Engineer: The target is a DsbA family protein from Streptomyces, possibly a single domain of it: MDNSTDSGTTLPQPSTGGYPHARASLDVWCDLQCPDCHRAQADLRALRERYGDALEIRLRHFPLEKNKHAYAAAQAFEEAYEQGKGEEYAGAVLERTKELSEQGEELLAQVAGELGLDAEEVSSALIDGRHLLVVDADQAEGKALGVTGTPTYVIDGQRLDGGKSQEGLRERIEEIADRLLGR

The starting minibinder is: MRKKYSHVKDPEALLELFQDKFEAFMAERDALSPGEQEAFDRKFKKRREYALEAIEEVKEVIAERRR

Folding the sequences together gives this model.
């Protein structure tokens, strides 16, 4: 979204100089059936609380082949995101990874309904493949960046492996984010 | 503009990936008999349309960066 307001007289314009208010972004390569990605949710909530809109946190899909329903979960997430509750949806699915393994894709529409989303549209999205290539694009980019497991964090070009241990990772991310934001 | 691909570091590589996947999808279709092709086209109409839409979105990202 362009926030410039210059319209031939006096509209605000984007800054053309240095980094007084640089935005930062954090990509998190996740599999929504992965227990390690579930354990990462507390740190992600803390980062959102600490940085608000200054740090954009993006969920990047990396469905692992061993997790049979991860591809469908990623697509359902994309639909939930378009309906306005992506973060809530990811959290809810990650809390129920055993149930997802046992029930399969029916759980994905059920979770959407529990969050007040249009569950039929989530089911339709899984059938018509509308989000399939978004997931493929994320997975391909992750592989090109050397991602081999989830969660994997990327901020300022730095890859941080959050596999089985999250210890110290939030502090590392905060250090990098603070530097990028001039804090 | 669609935000799905606006952050991709290498949109040309992404376009190649999408085109390769679409070509494989169409090669599967083209290997069928004419009657089977009609059934394939009906069954996968939306999937084909979404794939083409995604390709055009990546092309627009490339074009915007070249301006």
């Amino acid at each position: 979204m362009d926030n410039s307001t210059d319209s031939g007289t006096t509209l605000p314009q984007p800054s053309t100089g240095g980094y007084p208010h640089a935005r930062a972004s954090l990509d998190v390569w996740c599999d929504l059936q992965c227990p390690d990605c579930h354990r990462a949710q507390a740190d992600l909530r803390a980062l959102r609380e600490r940085y608000g809109d200054a740090l954009e946190i993006r969920l990047r899909h990396f469905p692992l082949e061993k997790n049979k329903h991860a591809y469908a979960a990623a697509q359902a997430f994309e639909e939930a995101y378009e309906q306005g509750k992506g973060e809530e949806y990811a959290g809810a699915v990650l809390e129920r990874t055993k149930e997802l393994s046992e029930q399969g894709e029916e759980l994905l529409a059920q979770v959407a309904g529990e969050l007040g989303l249009d569950a039929e549209e989530v089911s339709s999205a899984l059938i018509d493949g509308r989000h399939l290539l978004v997931v493929d694009a994320d997975q391909a980019e992750g592989k090109a960046l050397g991602v081999t497991g989830t969660p994997t964090y990327v901020i300022d070009g730095q890859r941080l492996d959050g596999g089985k241990s999250q210890e110290g990772l939030r502090e590392r991310i905060e250090e990098i984010a603070d530097r990028l934001l001039g804090r | 503009m669609r935000k799905k691909y606006s952050h991709v570091k290498d949109p040309e590589a992404l376009l190649e990936l999408f085109q390769d996947k679409f070509e494989a999808f169409m090669a599967e279709r083209d290997a069928l008999s004419p009657g089977e092709q009609e059934a394939f086209d009906r069954k996968f109409k939306k999937r084909r349309e979404y794939a083409l839409e995604a390709i055009e979105e990546v092309k627009e990202v490339i074009a915007e960066r070249r301006r």

Analyst: All structures here are computed rather than measured, as is every verdict on whether a swap strengthens, weakens or maintains binding.

Engineer: The first round is Arg47Pro, in the binder's second helix, where the arginine grazes the target's Asp128 and Leu132. What happens?

Analyst: It outperforms the starting design in silico and becomes the incumbent. Pro47 rests against Asp128. Proline often strains a helix, but here its compact ring may offer a closer fit.

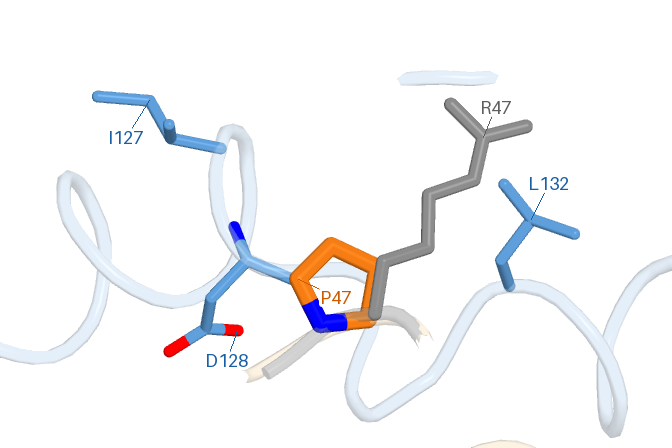
Arg47Pro beside target Ile127, Asp128 and Leu132, with the old side chain gray, the new one orange and target residues blue. Only one of the repeated predictions is pictured each time, with dashes for its possible hydrogen bonds; the discussion ignores those that don't recur across predictions.

Engineer: What about Glu64Val + Arg65Trp, near the binder's C-terminus? Neither original residue has a lasting target contact.

Analyst: The pair ranks lower and is dropped. The binder repositions, yet neither new side chain engages the target. Contacts don't explain the loss, though exposing hydrophobic groups to water may be unfavorable.

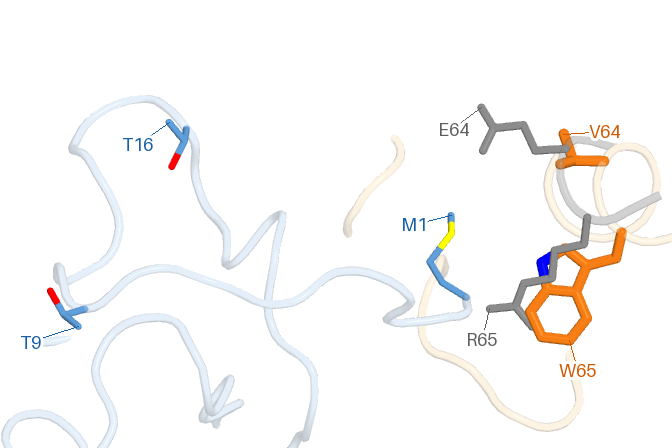
Glu64Val + Arg65Trp, with target Met1, Thr9 and Thr16.

Engineer: Next is Lys3Asn + Tyr5Phe + Phe18Gln. Lys3 is free of the target. Tyr5, in the binder's opening loop, lies against target Val134 and Ala137, and Phe18, in its first helix, against Leu133 and Ala137.

Analyst: This is expected to be a far weaker binder, so the incumbent stays. No reliable binding arrangement emerges. Polar glutamine seems a poor cover for that hydrophobic patch, but the swaps can't be separated.

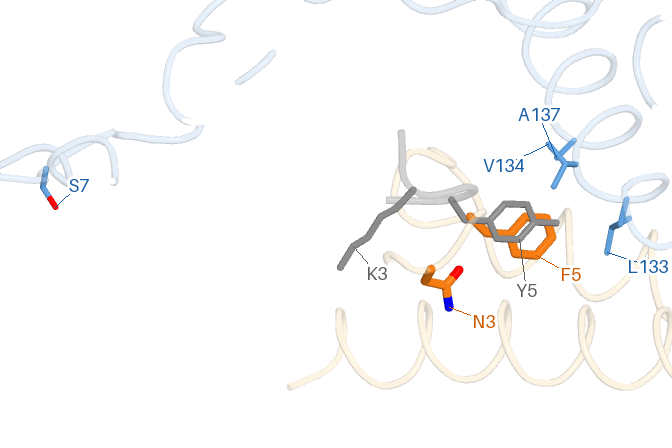
Tyr5Phe and Lys3Asn, with target Leu133, Val134 and Ala137.

Engineer: And Arg2Tyr + His7Tyr + Val8Tyr, all in the opening loop? Arg2 forms a salt bridge with target Glu78 and leans on Tyr81. His7 meets target Arg58 and hydrogen-bonds to Arg60, while Val8 brushes Glu141.

Analyst: The ranking is about level, and the incumbent holds. In a shifted pose, Tyr2 loses touch. Tyr7 contacts target Pro14 and Arg58 and hydrogen-bonds to Glu56. Tyr8 lies along target Ala137, Asp138 and Glu141, hydrogen-bonding to Asp138, and the binder's Lys9 backbone bonds to Glu141. Gains and losses may cancel.

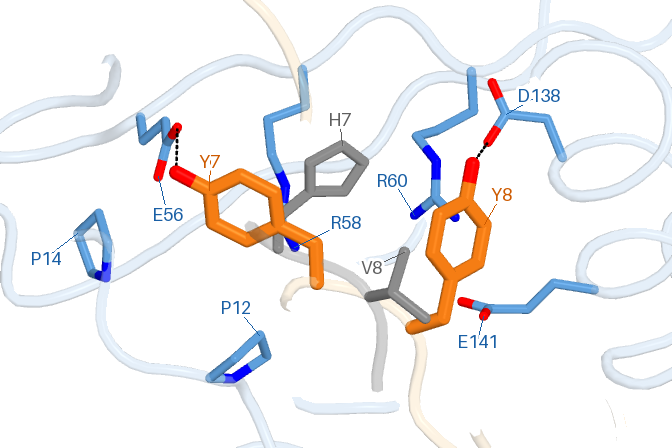
His7Tyr and Val8Tyr, with target Pro14, Glu56, Arg58, Asp138 and Glu141.

Engineer: How does Leu14Asp + Lys46Arg + Arg67Ala fare? Leu14, in the first helix, sits on target Ala137. Lys46, in the second, touches Asp128, and the terminal Arg67 has no stable partner.

Analyst: It underperforms badly in silico and is discarded. Asp14 only skims Ala137, and the binder's His7 loses its bond to Arg60. Arg46 gains a salt bridge to Asp128 but lies near the target's positive Arg130. Despite new contacts from binder Lys4 and Leu17, replacing a hydrophobic contact with a charge may cost too much.

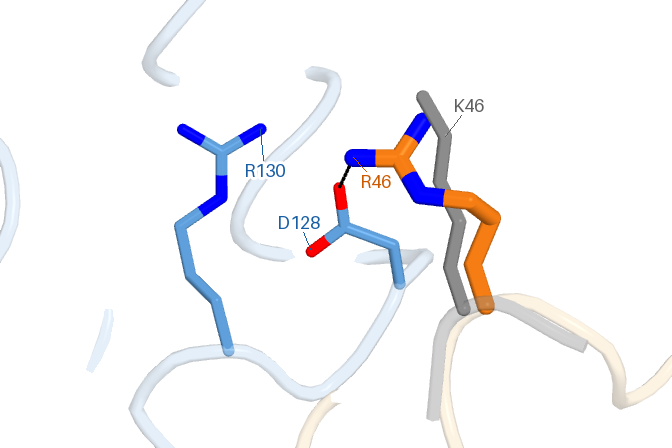
Lys46Arg, with target Asp128 and Arg130.

Engineer: Take Arg2Ala + Ala51His. Arg2 has its contacts with target Glu78 and Tyr81, and Ala51, in the second helix, just reaches Leu133.

Analyst: Predicted binding is essentially unchanged, so neither is kept. The pose moves, Ala2 detaches, and His51 settles against Leu133. Either the Arg2 salt bridge matters little or the histidine compensates.

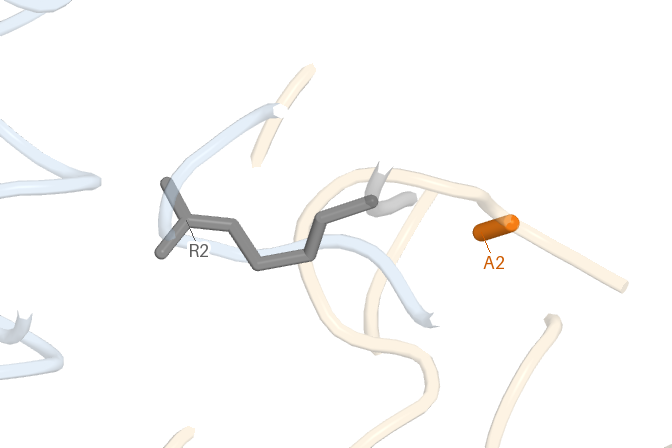
Arg2Ala, with the old binder overlaid on the new pose and no target residue near enough to draw.

Engineer: What of Arg2Met + Lys46Asn, changing the residue that meets target Glu78 and Tyr81 and the one against Asp128?

Analyst: That ranks far lower and is set aside. The binder shifts, Met2 finds no partner, and Asn46 hardly reaches Asp128. Losing Arg2 was tolerated in other combinations, so suspicion falls on shortening and neutralizing Lys46, though that isn't isolated.

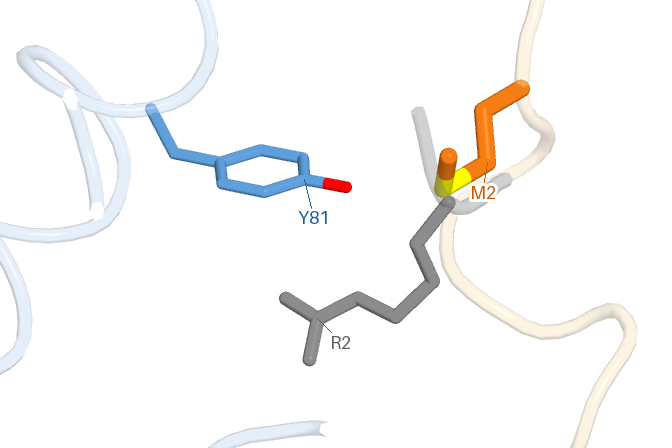
Arg2Met near target Tyr81, with the old binder overlaid on the new pose.

Engineer: Now Met1Phe alone. The binder's first residue makes only glancing contact with target Tyr81.

Analyst: It ties with the incumbent in silico, near enough, and isn't adopted. The pose changes and Phe1 holds no contact, suggesting this tip contributes little.

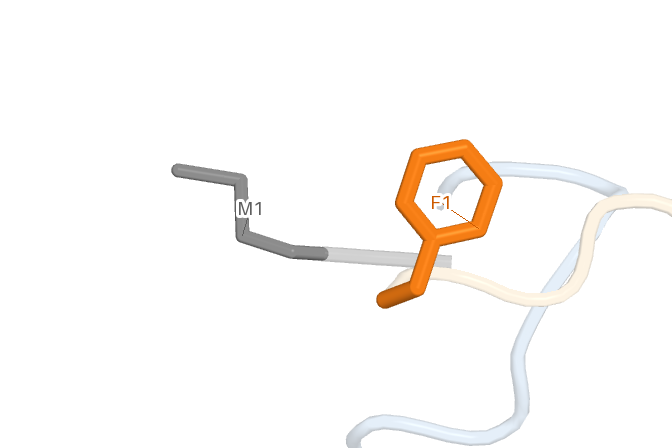
Met1Phe, with the old binder overlaid on the new pose and no target residue within drawing range.

Engineer: Then Arg2Phe + Tyr5Val? Arg2 engages target Glu78 and Tyr81, and Tyr5 covers Val134 and Ala137.

Analyst: A much weaker binder is expected, and the incumbent remains. In an altered pose, Phe2 moves to target Pro14 and Thr16, while Val5 loses contact. Valine is hydrophobic, but may be too short to stand in for the ring.

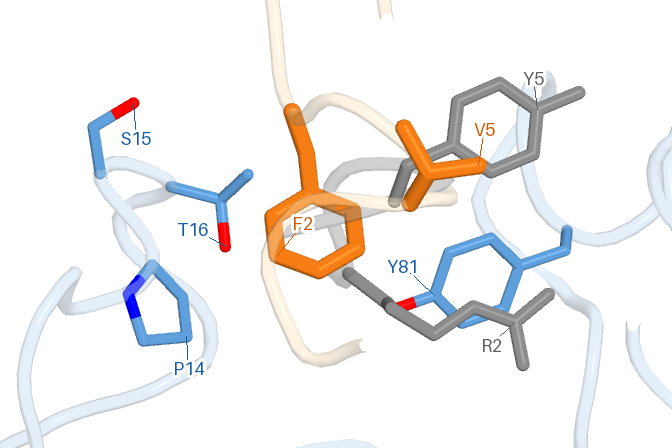
Arg2Phe + Tyr5Val, with target Pro14, Ser15, Thr16 and Tyr81.

Engineer: Consider Tyr5Trp + Phe18Gln. Between them, the original rings cover target Leu133, Val134 and Ala137.

Analyst: The variant ranks much lower and is abandoned. The prediction can't place the binder with confidence. Both variants carrying Gln18 behave this way, which points toward Phe18 as an anchor, but both also alter Tyr5.

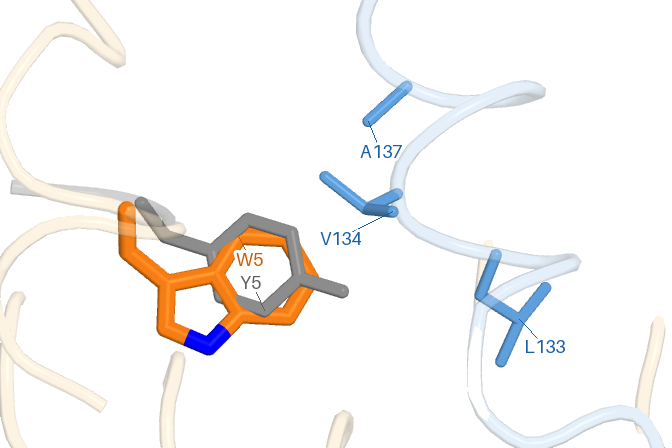
Tyr5Trp overlaid on the earlier design's pose, with target Leu133, Val134 and Ala137.

Engineer: What does His7Trp + Tyr50Ser do? His7 contacts target Arg58 and Arg60, and Tyr50, in the second helix, spans Asp128, Gly129 and Arg130.

Analyst: In silico it underperforms by a wide margin, so it goes no further. Trp7 touches both arginines without the hydrogen bond, and Ser50 scarcely reaches Arg130. As the binder shifts, its Tyr5 leaves Val134, Ala54 leaves Leu133, and Lys46 trades Asp128 for Glu121, near Arg130. Its Lys21 gains Leu133. Either the bulkier ring or the smaller serine could be unsettling the fit.

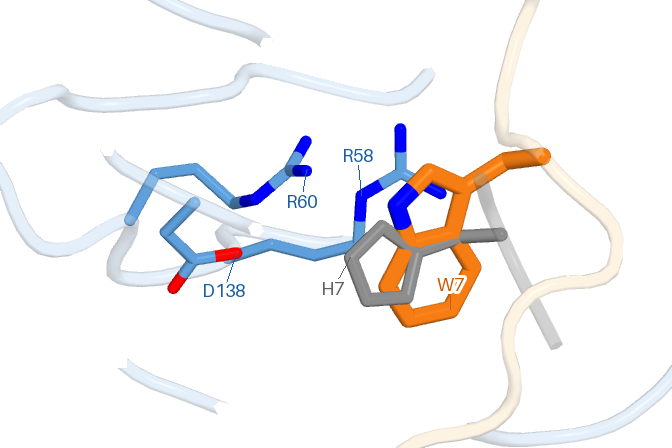
His7Trp, with target Arg58, Arg60 and Asp138.

Engineer: And Arg2Thr + Lys46Tyr + Arg65Asn? Arg2 meets target Glu78 and Tyr81, Lys46 meets Asp128, and Arg65 has no regular contact.

Analyst: It ranks lower, leaving the incumbent in place. Thr2 and Asn65 are unengaged, while Tyr46 still touches Asp128. Losing positive charge there may hurt, although the variant with Arg46 also fell, so charge alone is no guarantee.

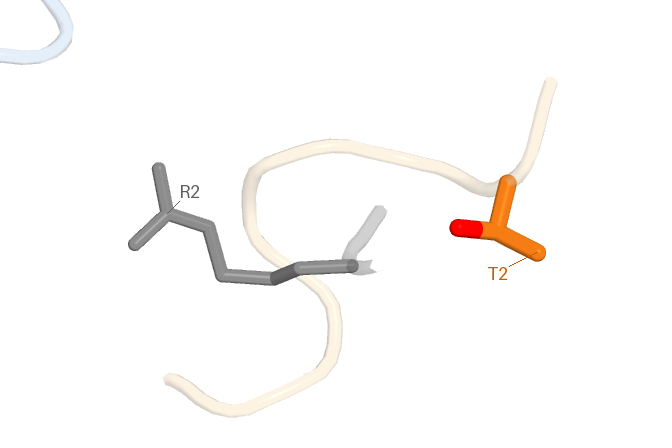
Arg2Thr, with the old binder overlaid on the new pose and no target residue close enough to show.

Engineer: Next comes Pro47Arg + Tyr50Glu. Pro47 rests on target Asp128, and Tyr50 lies across Asp128, Gly129 and Arg130.

Analyst: This is expected to be a stronger binder and becomes the incumbent. In a new pose, the restored Arg47 spans target Asp128 through Arg130, and Glu50 touches Arg130, though near the like-charged Glu82. Binder Phe44 gains Asp128, Lys21 gains Leu133 and His7 nestles against Arg60, while Lys46 leaves Asp128 and Ala54 leaves Leu133. Arginine and glutamate plausibly complement the target's Asp128 and Arg130. Proline beat arginine when Tyr50 was present, so the preference at 47 appears to depend on its neighbor.

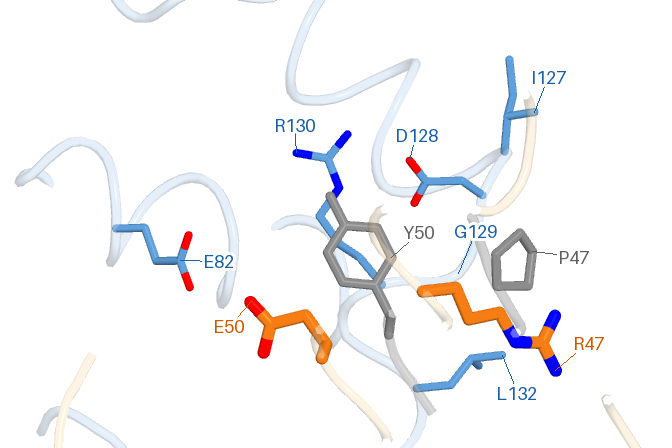
Pro47Arg + Tyr50Glu, with target Glu82, Asp128, Gly129 and Arg130.

Engineer: What about Ser6Pro, in the opening loop? The serine has no persistent target contact.

Analyst: It underperforms in silico and isn't retained. Pro6 makes no contact either, but the pose shifts. Binder Tyr5 comes off Val134 and Ala137, and His7 loses its hydrogen bond to Arg60. With these neighbors, proline may restrict the loop to a less suitable shape.

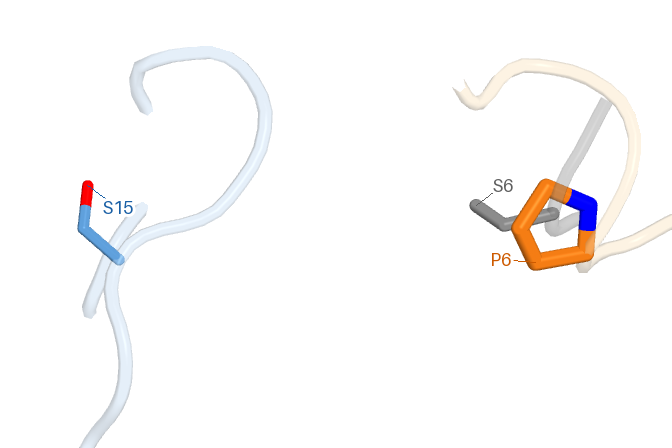
Ser6Pro, with target Ser15.

Engineer: And Ser6Pro + Val8Ala + Lys9Tyr? Ser6 is unengaged, while Val8 and Lys9 each lightly touch target Glu141.

Analyst: The trio ranks higher and takes over as incumbent. The binder resettles, with Pro6 brushing target Pro14 and Ser15, and Ala8 still grazing Glu141. Tyr9 fits among target Asp27, Trp29, Glu141, Leu145 and Val154, hydrogen-bonding to Asp27 and, through its backbone, to Glu141. Binder Asp10 and Leu14 also gain Glu141 contacts. His7 moves its hydrogen bond from Arg60 to Arg58, and Tyr5 leaves Ala137.

A ring with a polar tip suits this partly hydrophobic pocket, making Tyr9 the likeliest contributor. It is never tested alone, however, and Pro6, unfavorable by itself, may play a different role here.

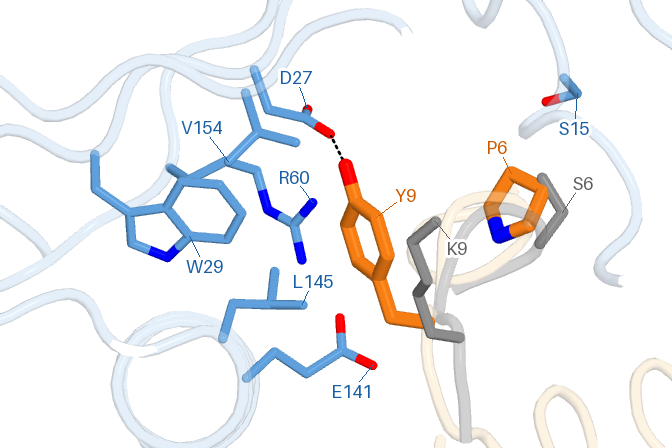
Lys9Tyr and Ser6Pro, with target Ser15, Asp27, Trp29, Glu141, Leu145 and Val154.

Engineer: How about Asp10Asn? This loop residue hydrogen-bonds to target Glu141 through its backbone.

Analyst: The ranking hardly moves, so Asp10 stays. Asn10 keeps the bond, and binder Lys4 picks up Val134. A backbone interaction probably cares little which of these side chains is attached.

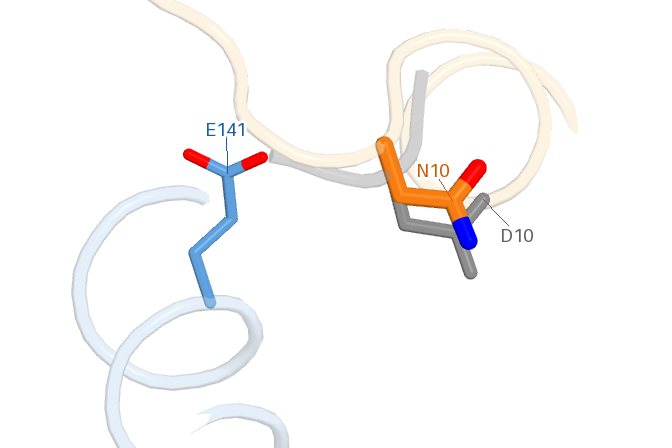
Asp10Asn, with target Glu141.

Engineer: And Asp10Asn + Glu16Lys + Glu53Asp? Asp10 has that bond to Glu141, while Glu16 and Glu53, one in each helix, have no lasting target contacts.

Analyst: It is expected to bind about as well, and the incumbent stands. The backbone bond survives, and Lys16 and Asp53 remain unengaged. Binder Glu50 is no longer close to target Glu82, with no evident benefit.

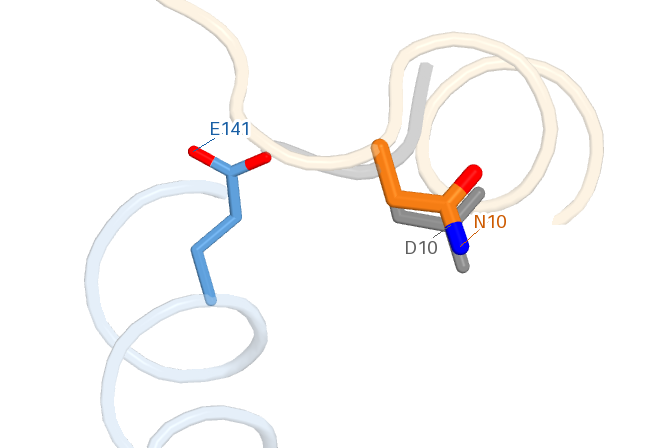
Asp10Asn, with target Glu141.

Engineer: Which design is best overall?

Analyst: The one from round fifteen, which ranks far above the start and has a confidently predicted interface. It carries Ser6Pro + Val8Ala + Lys9Tyr + Tyr50Glu, with position 47 back to arginine: MRKKYPHAYDPEALLELFQDKFEAFMAERDALSPGEQEAFDRKFKKRREEALEAIEEVKEVIAERRR

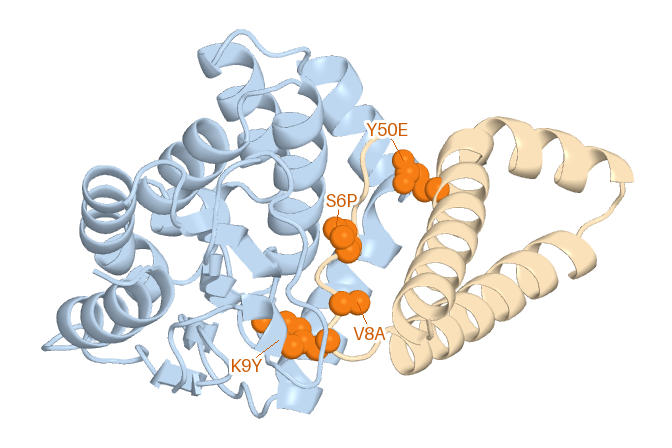
The whole final complex, target pale blue and binder pale orange, with side chains that differ from the start as orange spheres.

Engineer: What does this target want from a binder?

Analyst: The predictions favor hydrophobic cover for target Leu133, Val134 and Ala137, supplied by binder Tyr5, Leu14 and Phe18. They favor a loop that places Tyr9 by target Trp29 and Asp27, offers backbone hydrogen bonds to Glu141, and sets His7 against Arg58. Around that core they favor complementary charges: binder Lys4 with target Glu82, Lys21 with Asp136, Lys46 with Glu121, Arg47 by Asp128 and Glu50 by Arg130.

They disfavor combinations that put polar residues at binder positions 14 or 18, shrink Tyr5, replace Lys46, pair Trp7 with Ser50, or make the exposed C-terminal region hydrophobic. Proline at 6 is disfavored without the accompanying changes at 8 and 9. Most of this evidence comes from combined swaps, so the predictions support these groupings more firmly than any single residue.